Designing a minibinder against a DUF3108 domain-containing protein

The target, a DUF3108 domain-containing protein from Gammaproteobacteria: MLKILSLLACLTYLPALAQGYEAKYDMLWSAGLTLEAEATETLKKNGERYQIILDAKATIGSANETTNLLYLPESGWRPLDYSYTQNILGRTKGRHFRFNWNTGMLTWLHQPGRDELPIPTNTLDPLGFRLQLAHLLINEKDLPKTVNMLDGNEIKIRTISKGNLEILDIPYGRIKARKFILTEDNPAPERSFEFWLAPSLDYQLVKLQKRDKKRLFALTLKAFKTARTP

The starting binder, 79 residues in four helices: SNEELKEEIKKLREKSGDEKLNKFIDEAFEDDDDEDDMDDFEKFLSKLVKELAEEGKISKEAAELLKSWILFLFYLAFN

The two are predicted to dock like this:
């Protein structure tokens, strides 16, 4: 009994994301004018639950995304709730969602009178999506061709395309990263969503580019550290 | 510049209180659930900032910068 448990414990004890992390990003917006901001992403463990937060700070306000999740060793990350909040010049708006996997229903906590929505199996929020993709890549599992993603106030289908390994020169340094492309179900000709994950950082996001015609949004990694112990 | 925008917002609040600026931002927030197209949202914001500028409260340059920041923050949310 003890010998088999020791081997299994070693395999399950070393998932890349179990330690938590802090990533800092330079943010860029370009659409005629060029704007710069900063974002900080943290992953923290609290008991049996994890919390991932992306906090963006800008001149006139801030935006925050927060997902509370479970990690299931066999299937990966499962979102429990997702929040998006904005503060613009002192005014605040938020969207808050709860995933009830016992009933298969999504609840709009910011619209309590609204009927719940059935959620497809393997539905993910935007932050949990990246954690799940990293989990699959680290464990050398097949990537799904599509994902059901909570985006805005809807669940939308996205197609995942795996690209080449590239060498990037970013503020963090020179690093190898795997390119990925997300495609909408009905893609617009001038829209694109590309991101890069670095194997050496347990597939942490190191670069992201979203385009919609002349509008460009980009993130590049500036700093990354793991929280090996509190 | 971002510093000029902050100064103009401060002056707007000193002259008129917070009511007009708060209404502008609240209207931008209300429209976000209904707009799937960034072009339509930007057109709506352009109308709102033009009204804010015409009331003599902020410069045309500050209005355009404010619009760009709002688009930036909204676009982040829909990754």
């Amino acid at each position: 009994m003890l010998k088999i448990l020791s081997l299994l414990a070693c395999l399950t004890y070393l998932p890349a994301l179990a330690q938590g992390y802090e990533a800092k990003y330079d943010m860029l917006w370009s659409a005629g004018l060029t704007l710069e901001a900063e974002a900080t992403e943290t992953l923290k463990k609290n008991g049996e639950r994890y919390q991932i937060i992306l906090d963006a700070k800008a001149t006139i306000g801030s935006a925050n995304e927060t997902t509370n999740l479970l990690y299931l060793p066999e299937s990966g990350w499962r979102p429990l709730d997702y929040s998006y909040t904005q503060n613009i010049l002192g005014r605040t708006k938020g969207r808050h969602f709860r995933f009830n996997w016992n009933t298969g229903m999504l609840t709009w906590l910011h619209q309590p009178g609204r009927d719940e929505l059935p959620i497809p199996t393997n539905t993910l929020d935007p932050l949990g999506f990246r954690l799940q993709l990293a989990h699959l890549l680290i464990n050398e599992k097949d990537l799904p061709k599509t994902v059901n993603m909570l985006d805005g106030n809807e669940i939308k289908i996205r197609t995942i395309s795996k690209g080449n390994l590239e060498i990037l020169d970013i503020p963090y340094g020179r690093i190898k990263a795997r390119k990925f492309i997300l495609t909408e179900d009905n893609p617009a000709p001038e829209r694109s969503f590309e991101f890069w994950l670095a194997p050496s950082l347990d597939y942490q996001l190191v670069k992201l580019q979203k385009r919609d015609k002349k509008r460009l949004f980009a993130l590049t990694l500036k700093a990354f550290k793991t929280a090996r112990t509190p | 510049s971002n510093e000029e925008l902050k100064e103009e917002i401060k002056k707007l609040r000193e002259k008129s209180g917070d009511e007009k600026l708060n209404k502008f931002i609240d209207e931008a927030f209300e429209d976000d659930d209904d707009e799937d197209d960034m072009d339509d949202f930007e057109k709506f914001l352009s109308k709102l900032v033009k009204e804010l500028a015409e009331e003599g409260k902020i410069s045309k340059e500050a209005a355009e910068l404010l619009k760009s920041w709002i688009l930036f923050l909204f676009y982040l949310a829909f990754n």

The site lies mostly on the target's strands. Binder helix 4 covers a hydrophobic surface including target Met27, Trp29, Leu35 and Phe217. Helix 2 meets target Ile88, Arg91, Lys93 and Arg95, helix 3 faces target Lys213 and Arg215, and helix 1 reaches target Thr59 and Leu89.

All structures and outcomes here come from computational prediction, not measurement. Each step alters the incumbent, the best design so far. Residues belong to the binder unless marked as the target's.

1. What do Asp36→Lys, Leu73→Ser and Asn79→Val do? Loop residue Asp36 has no steady partner, Leu73 in helix 4 lies against target Ala58, Ile60 and Ile88, and terminal Asn79 grazes target Asp151 and Phe217. Result: Predicted affinity decreases sharply, so the starting design stays. Val79 gains hydrophobic contacts, while Ser73 hydrogen-bonds to target Gln86 but leaves target Ala58 and Ile60. That lost packing may outweigh the gains.

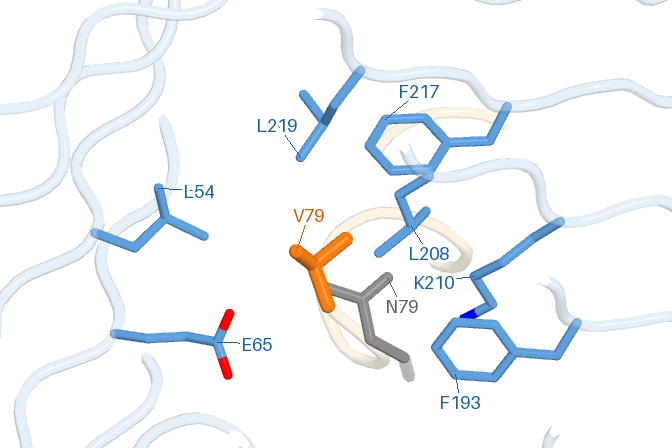
Asn79→Val near target Leu54, Phe217 and Leu219, with the old side chain gray, the new one orange and target residues blue. Only one of the repeated predictions is pictured each time, with dashes for its possible hydrogen bonds; the text counts only contacts that most of the models share.

2. How do Lys6→Leu, Asp39→Tyr and Leu76→Met fare? Lys6 in helix 1 touches target Thr59, Asp39 in helix 3 pairs with target Lys213 and Arg215, and Leu76 in helix 4 meets target Met27 and Phe217. Result: Predicted affinity decreases, and the incumbent stands. Leu6 keeps its contact and Met76 shifts toward target Leu54 and Ala63. Tyr39 cannot form the salt bridges, a plausible cost.

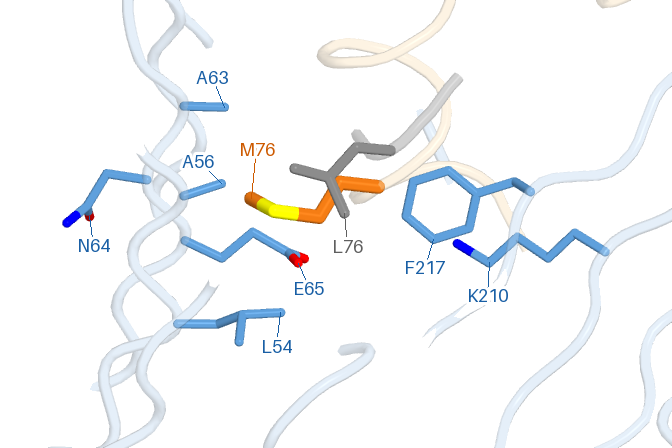
Leu76→Met among target Leu54, Ala63 and Phe217.

3. What follows from Lys60→Pro, Leu65→Arg and Ser68→Gln, all in helix 4? Lys60 has no steady partner, Leu65 brushes target Leu33 and Leu35, and Ser68 touches target Leu33. Result: Predicted affinity increases, and all three substitutions enter the incumbent. Arg65 settles against both leucines, Gln68 adds a hydrogen bond to target Trp29, and Pro60 stays off the interface. Long side chains with polar tips may suit this edge of the hydrophobic surface, though no substitution can be credited alone.

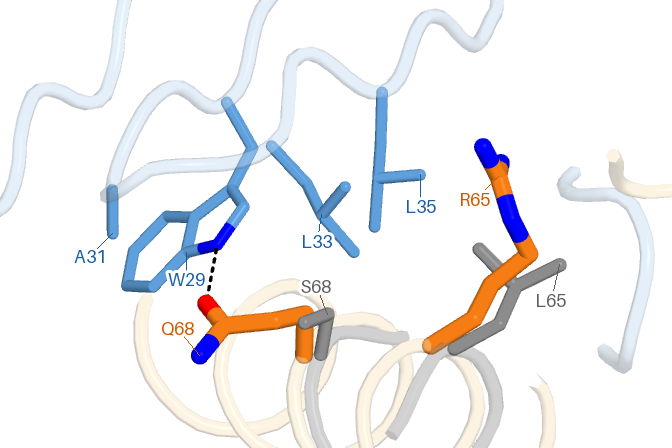
Ser68→Gln and Leu65→Arg beside target Trp29, Leu33 and Leu35.

4. What about Leu71→Val, Phe74→Leu and Leu76→Phe in the same helix? Leu71 rests on target Trp29, Phe74 on target Gln86 and Ile88, and Leu76 on target Met27 and Phe217. Result: A large decrease in predicted affinity leaves the incumbent in place. The binder cannot be positioned reliably, so its contacts are unknown. All three positions remain hydrophobic, which suggests that shape matters too.

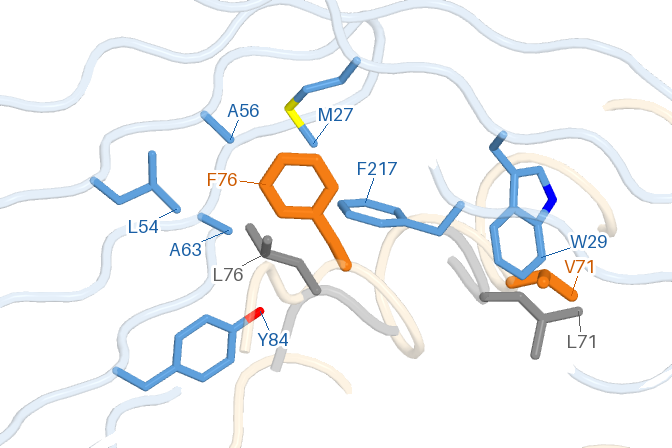
Leu76→Phe and Leu71→Val, overlaid on the incumbent's pose, near target Met27, Trp29 and Phe217.

5. What happens with Leu5→Val, Phe72→Leu and Leu76→Asn? Leu5 in helix 1 skims target Ile60. Phe72 in helix 4 nestles among target Met27, Trp29, Leu35, Ala37 and Phe217, a patch that Leu76 partly shares. Result: Predicted affinity drops steeply, no dependable binding arrangement emerges, and the variant is discarded. Removing a ring and adding an amide probably weakens the hydrophobic center.

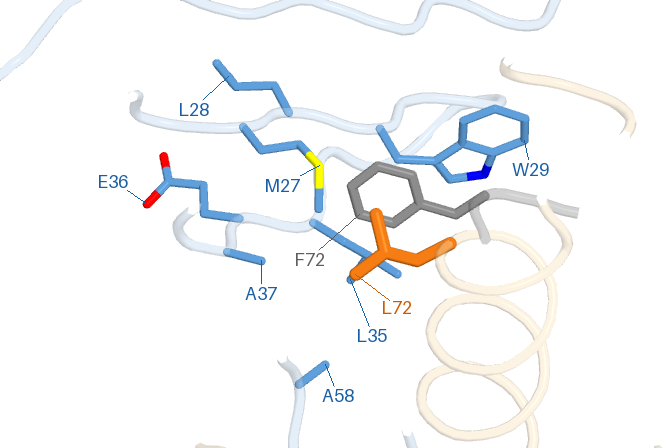
Phe72→Leu among target Met27, Trp29 and Leu35.

6. Where do Asp26→Gln, Tyr75→Ser and Ala77→Lys lead? Asp26 in helix 2 pairs with target Arg91. In helix 4, Tyr75 contacts target Trp29, Lys210 and Phe217, and Ala77 touches target Tyr84. Result: Predicted affinity is about unchanged, and the incumbent remains. Gln26 loses the salt bridge, and Lys77 approaches the like-charged target Arg95. Ser75 retains the backbone hydrogen bond to target Lys210, which may partly explain the tolerance.

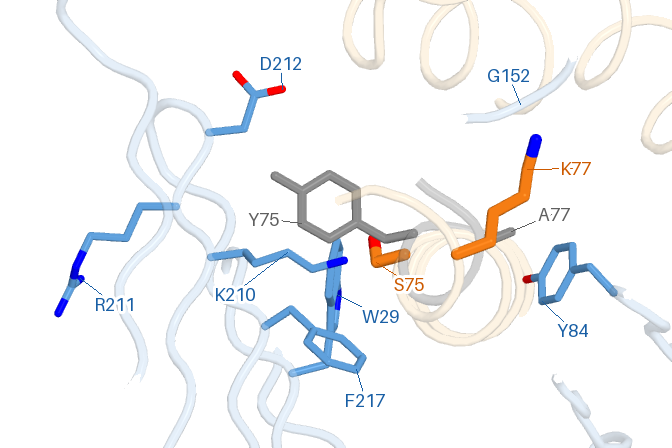
Tyr75→Ser and Ala77→Lys with target Trp29, Tyr84 and Lys210.

7. How does the design respond to Leu21→Glu, Ile70→Met and Leu76→Ala? Leu21 in helix 2 touches target Leu89, Ile70 in helix 4 touches target Ile88, and Leu76 meets target Met27 and Phe217. Result: The variant is dropped, as predicted affinity decreases. Glu21 has no steady partner, Met70 makes only glancing contacts, and Ala76 no longer reaches target Met27. Thinner hydrophobic packing is the likely cause.

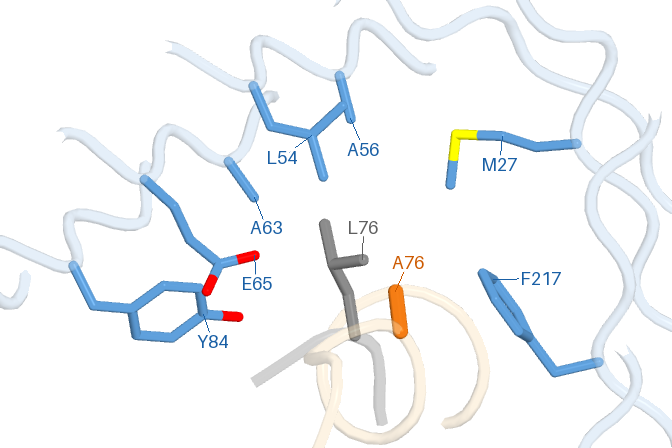
Leu76→Ala near target Met27, Leu54 and Phe217.

8. What comes of Lys6→Gln, Asp32→Gln and Phe72→Glu? Lys6 touches target Thr59, Asp32 in helix 2 pairs with target Arg95, and Phe72 covers the patch around target Trp29. Result: Predicted affinity decreases greatly, and the incumbent holds. The binder's placement is uncertain, but burying a carboxylate where a nonpolar ring sat would probably be costly.

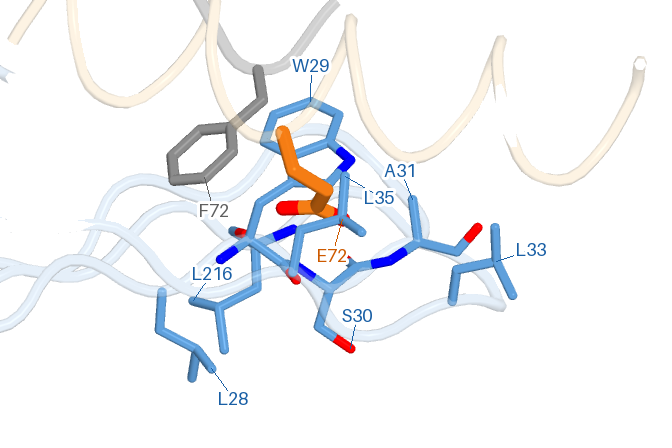
Phe72→Glu, overlaid on the incumbent's pose, near target Leu28, Trp29 and Leu35.

9. What is the effect of Arg13→Gln, Asp26→Ala and Asn79→Gln? Arg13 in helix 1 hydrogen-bonds to the backbone of target Leu89, Asp26 pairs with target Arg91, and Asn79 has a backbone hydrogen bond with target Asp151. Result: Predicted affinity falls, and none is kept. Gln79 lies against target Asp151 and Phe193, but all these polar links disappear, and their losses may add up.

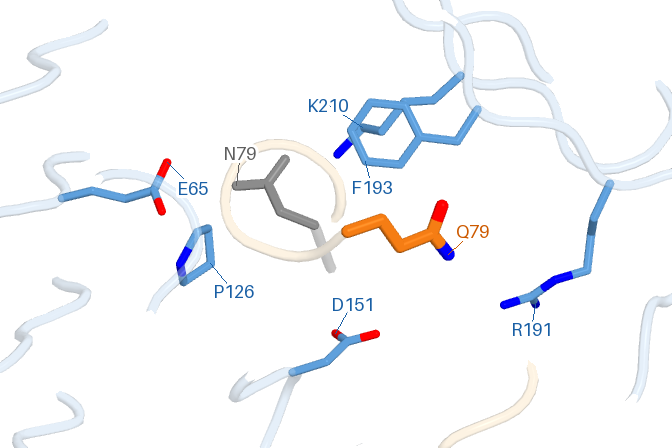
Asn79→Gln near target Pro126, Asp151 and Phe193.

10. How do Lys6→Ser, Glu64→Leu and Arg65→Met compare? Lys6 touches target Thr59, Glu64 in helix 4 grazes target Leu33, and Arg65 lies across target Leu33 and Leu35. Result: The incumbent stays, since predicted affinity decreases. Leu64 gains firmer contact with target Leu33, but Ser6 and Met65 slip from their partners, perhaps more than cancelling that gain.

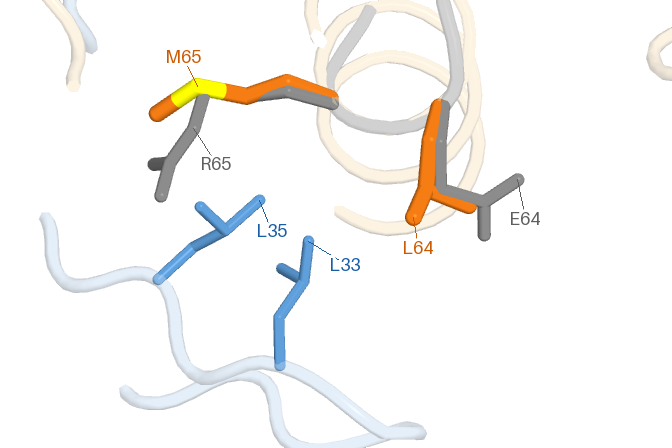
Arg65→Met and Glu64→Leu beside target Leu33 and Leu35.

11. What if Glu42→Lys, Arg65→Val and Trp69→Leu come together? Glu42 in helix 3 pairs with target Arg215, Arg65 meets target Leu33 and Leu35, and Trp69 in helix 4 spans target Leu35, Ala58, Thr59 and Ile60. Result: Predicted affinity plunges, and the variant, with no trustworthy modelled complex, is set aside. Charge repulsion and the loss of a broad aromatic surface are both plausible causes.

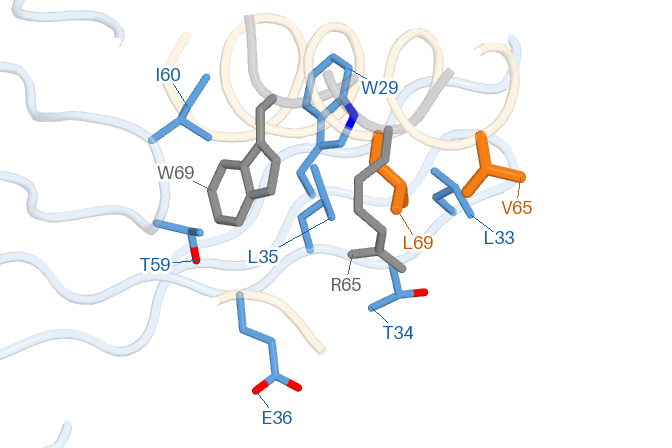
Trp69→Leu and Arg65→Val, overlaid on the incumbent's pose, near target Leu33, Leu35 and Ile60.

12. What do Ile25→Arg, Glu64→Gln and Gln68→Met bring? Ile25 in helix 2 contacts target Ile88 and Arg91, Glu64 skims target Leu33, and Gln68 hydrogen-bonds to target Trp29. Result: Predicted affinity decreases sharply, and nothing carries forward. Arg25 hydrogen-bonds to the backbone of target Leu89, while Gln64 and Met68 touch target Leu33, so the new contacts explain little. A positive charge beside target Arg91 may be unfavorable.

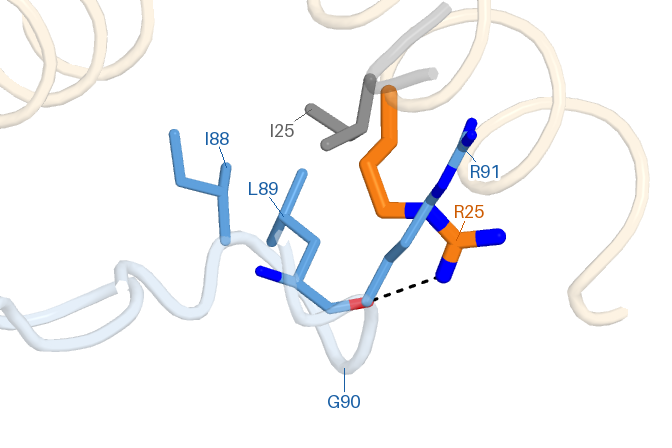
Ile25→Arg beside target Ile88, Leu89 and Arg91.

13. How about Asp33→Glu, Phe74→Leu and Tyr75→Phe? Asp33 in helix 2 pairs with target Lys93 and Arg95, Phe74 touches target Gln86 and Ile88, and Tyr75 meets target Trp29, Lys210 and Phe217. Result: Predicted affinity holds roughly level, and the incumbent is retained. Glu33 still pairs with target Lys93, Leu74 still touches target Ile88, and Phe75 preserves the ring's contacts, which apparently suffices. This suggests that Phe74→Leu alone does not explain step 4.

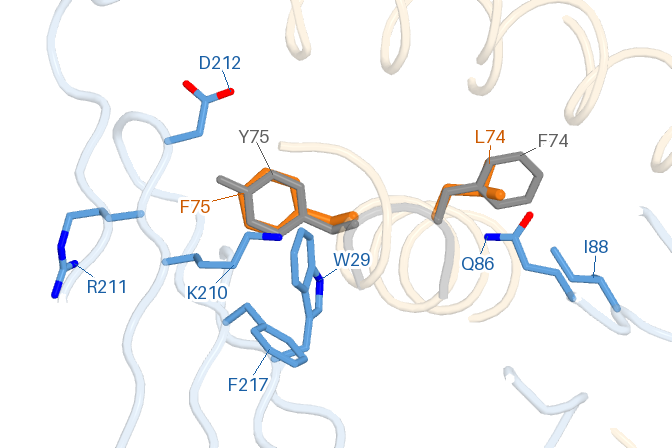
Tyr75→Phe and Phe74→Leu with target Trp29, Ile88 and Phe217.

14. What changes with Lys6→Arg, Asp32→Gly and Leu76→Tyr? Lys6 touches target Thr59, Asp32 pairs with target Arg95, and Leu76 meets target Met27 and Phe217. Result: Little changes in predicted affinity, so the incumbent continues. Arg6 keeps its contact, and Tyr76 also reaches target Leu54, Ala63 and Glu65, possibly offsetting the salt bridge lost at Gly32. Since a ring fits here, bulk alone seems unlikely to explain step 4.

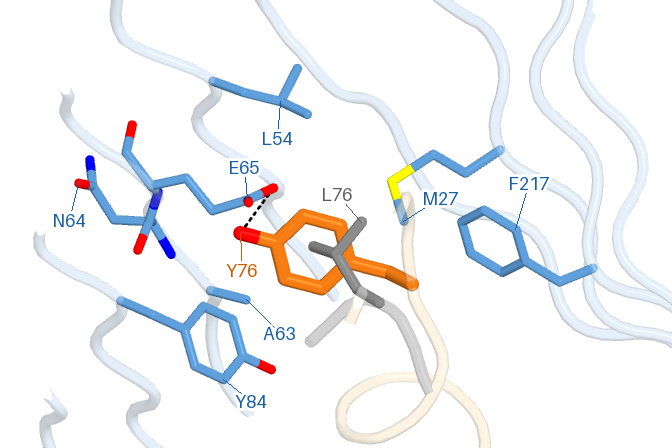
Leu76→Tyr among target Met27, Leu54, Glu65 and Phe217.

15. How do Lys6→His, Asp39→Gln and Gln68→Phe turn out? Lys6 touches target Thr59, Asp39 pairs with target Lys213 and Arg215, and Gln68 hydrogen-bonds to target Trp29. Result: A steep decrease in predicted affinity rules the variant out. Its contacts cannot be read reliably, but losing both the negative charge at 39 and the amide at 68 could be responsible.

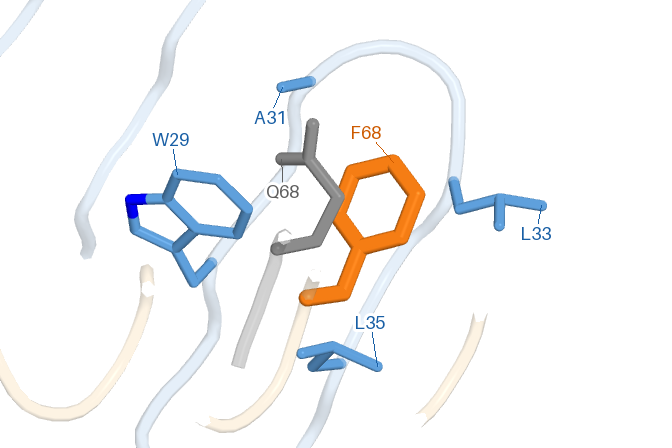
Gln68→Phe near target Trp29, Leu33 and Leu35.

16. What follows Arg13→Gln, Asp33→Glu and Arg65→Phe? Arg13 bonds to the backbone of target Leu89, Asp33 pairs with target Lys93 and Arg95, and Arg65 covers target Leu33 and Leu35. Result: Predicted affinity decreases, leaving the incumbent unchanged. Gln13 and Phe65 keep those partners, but Glu33, unlike in step 13, forms no salt bridge, and Asn2 leaves target Thr59. Either loss may contribute.

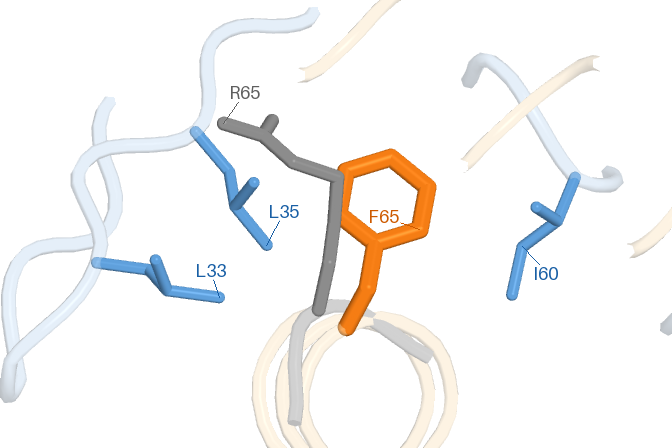
Arg65→Phe beside target Leu33, Leu35 and Ile60.

17. Where do Ile25→Val, Tyr75→Phe and Phe78→Ser take the design? Ile25 contacts target Ile88 and Arg91, Tyr75 meets target Trp29, Lys210 and Phe217, and loop residue Phe78 offers only a backbone hydrogen bond to target Lys210. Result: Predicted affinity increases, making this the incumbent. Val25 adds contact with target Leu89, Phe75 adds target Arg211 and Asp212, and Ser78 keeps the backbone bond. Since Tyr75→Phe also appears in the neutral step 13, the smaller side chains at 25 and 78 may matter, alone or in combination with it.

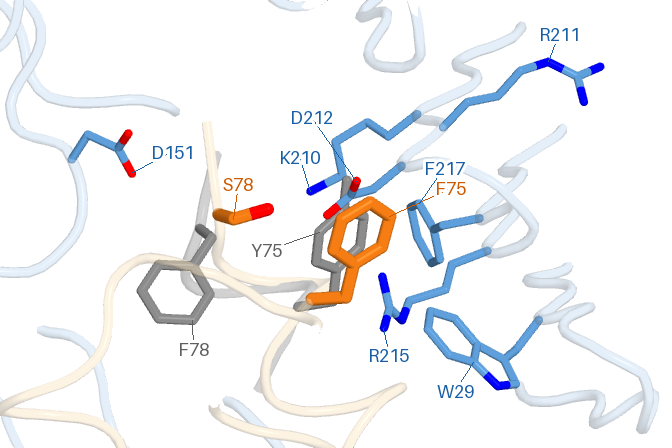
Tyr75→Phe and Phe78→Ser near target Trp29, Lys210, Asp212 and Phe217.

The best design combines Lys60→Pro, Leu65→Arg and Ser68→Gln with Ile25→Val, Tyr75→Phe and Phe78→Ser, and its predicted affinity is far above that of the start.

Its sequence: SNEELKEEIKKLREKSGDEKLNKFVDEAFEDDDDEDDMDDFEKFLSKLVKELAEEGKISPEAAERLKQWILFLFFLASN

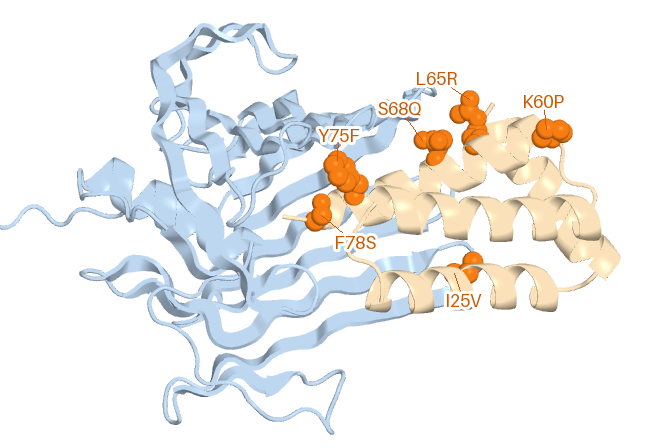
The final complex, with the target pale blue, the binder pale orange and side chains that differ from the start as orange spheres.

What does this target want? Because substitutions come in groups, the lessons for single positions are inferences. The predictions favor a hydrophobic face on helix 4, with aromatic Trp69 and Phe72 and aliphatic Leu73 and Leu76 covering target Met27, Trp29, Leu35, Ile60 and Phe217. At its edge, they favor long, polar-tipped Arg65 and Gln68. They also favor a compact hydrophobic residue at 25, and acids facing the target's basic residues, especially Asp39 and Glu42 near target Arg215.

Positions 74, 75 and 78 appear more forgiving, and 76 can accept tyrosine. The predictions disfavor designs that shrink the central hydrophobic side chains or give them small polar or charged replacements, make 65 or 68 hydrophobic, remove the helix 3 acids, or put a positive charge at 25.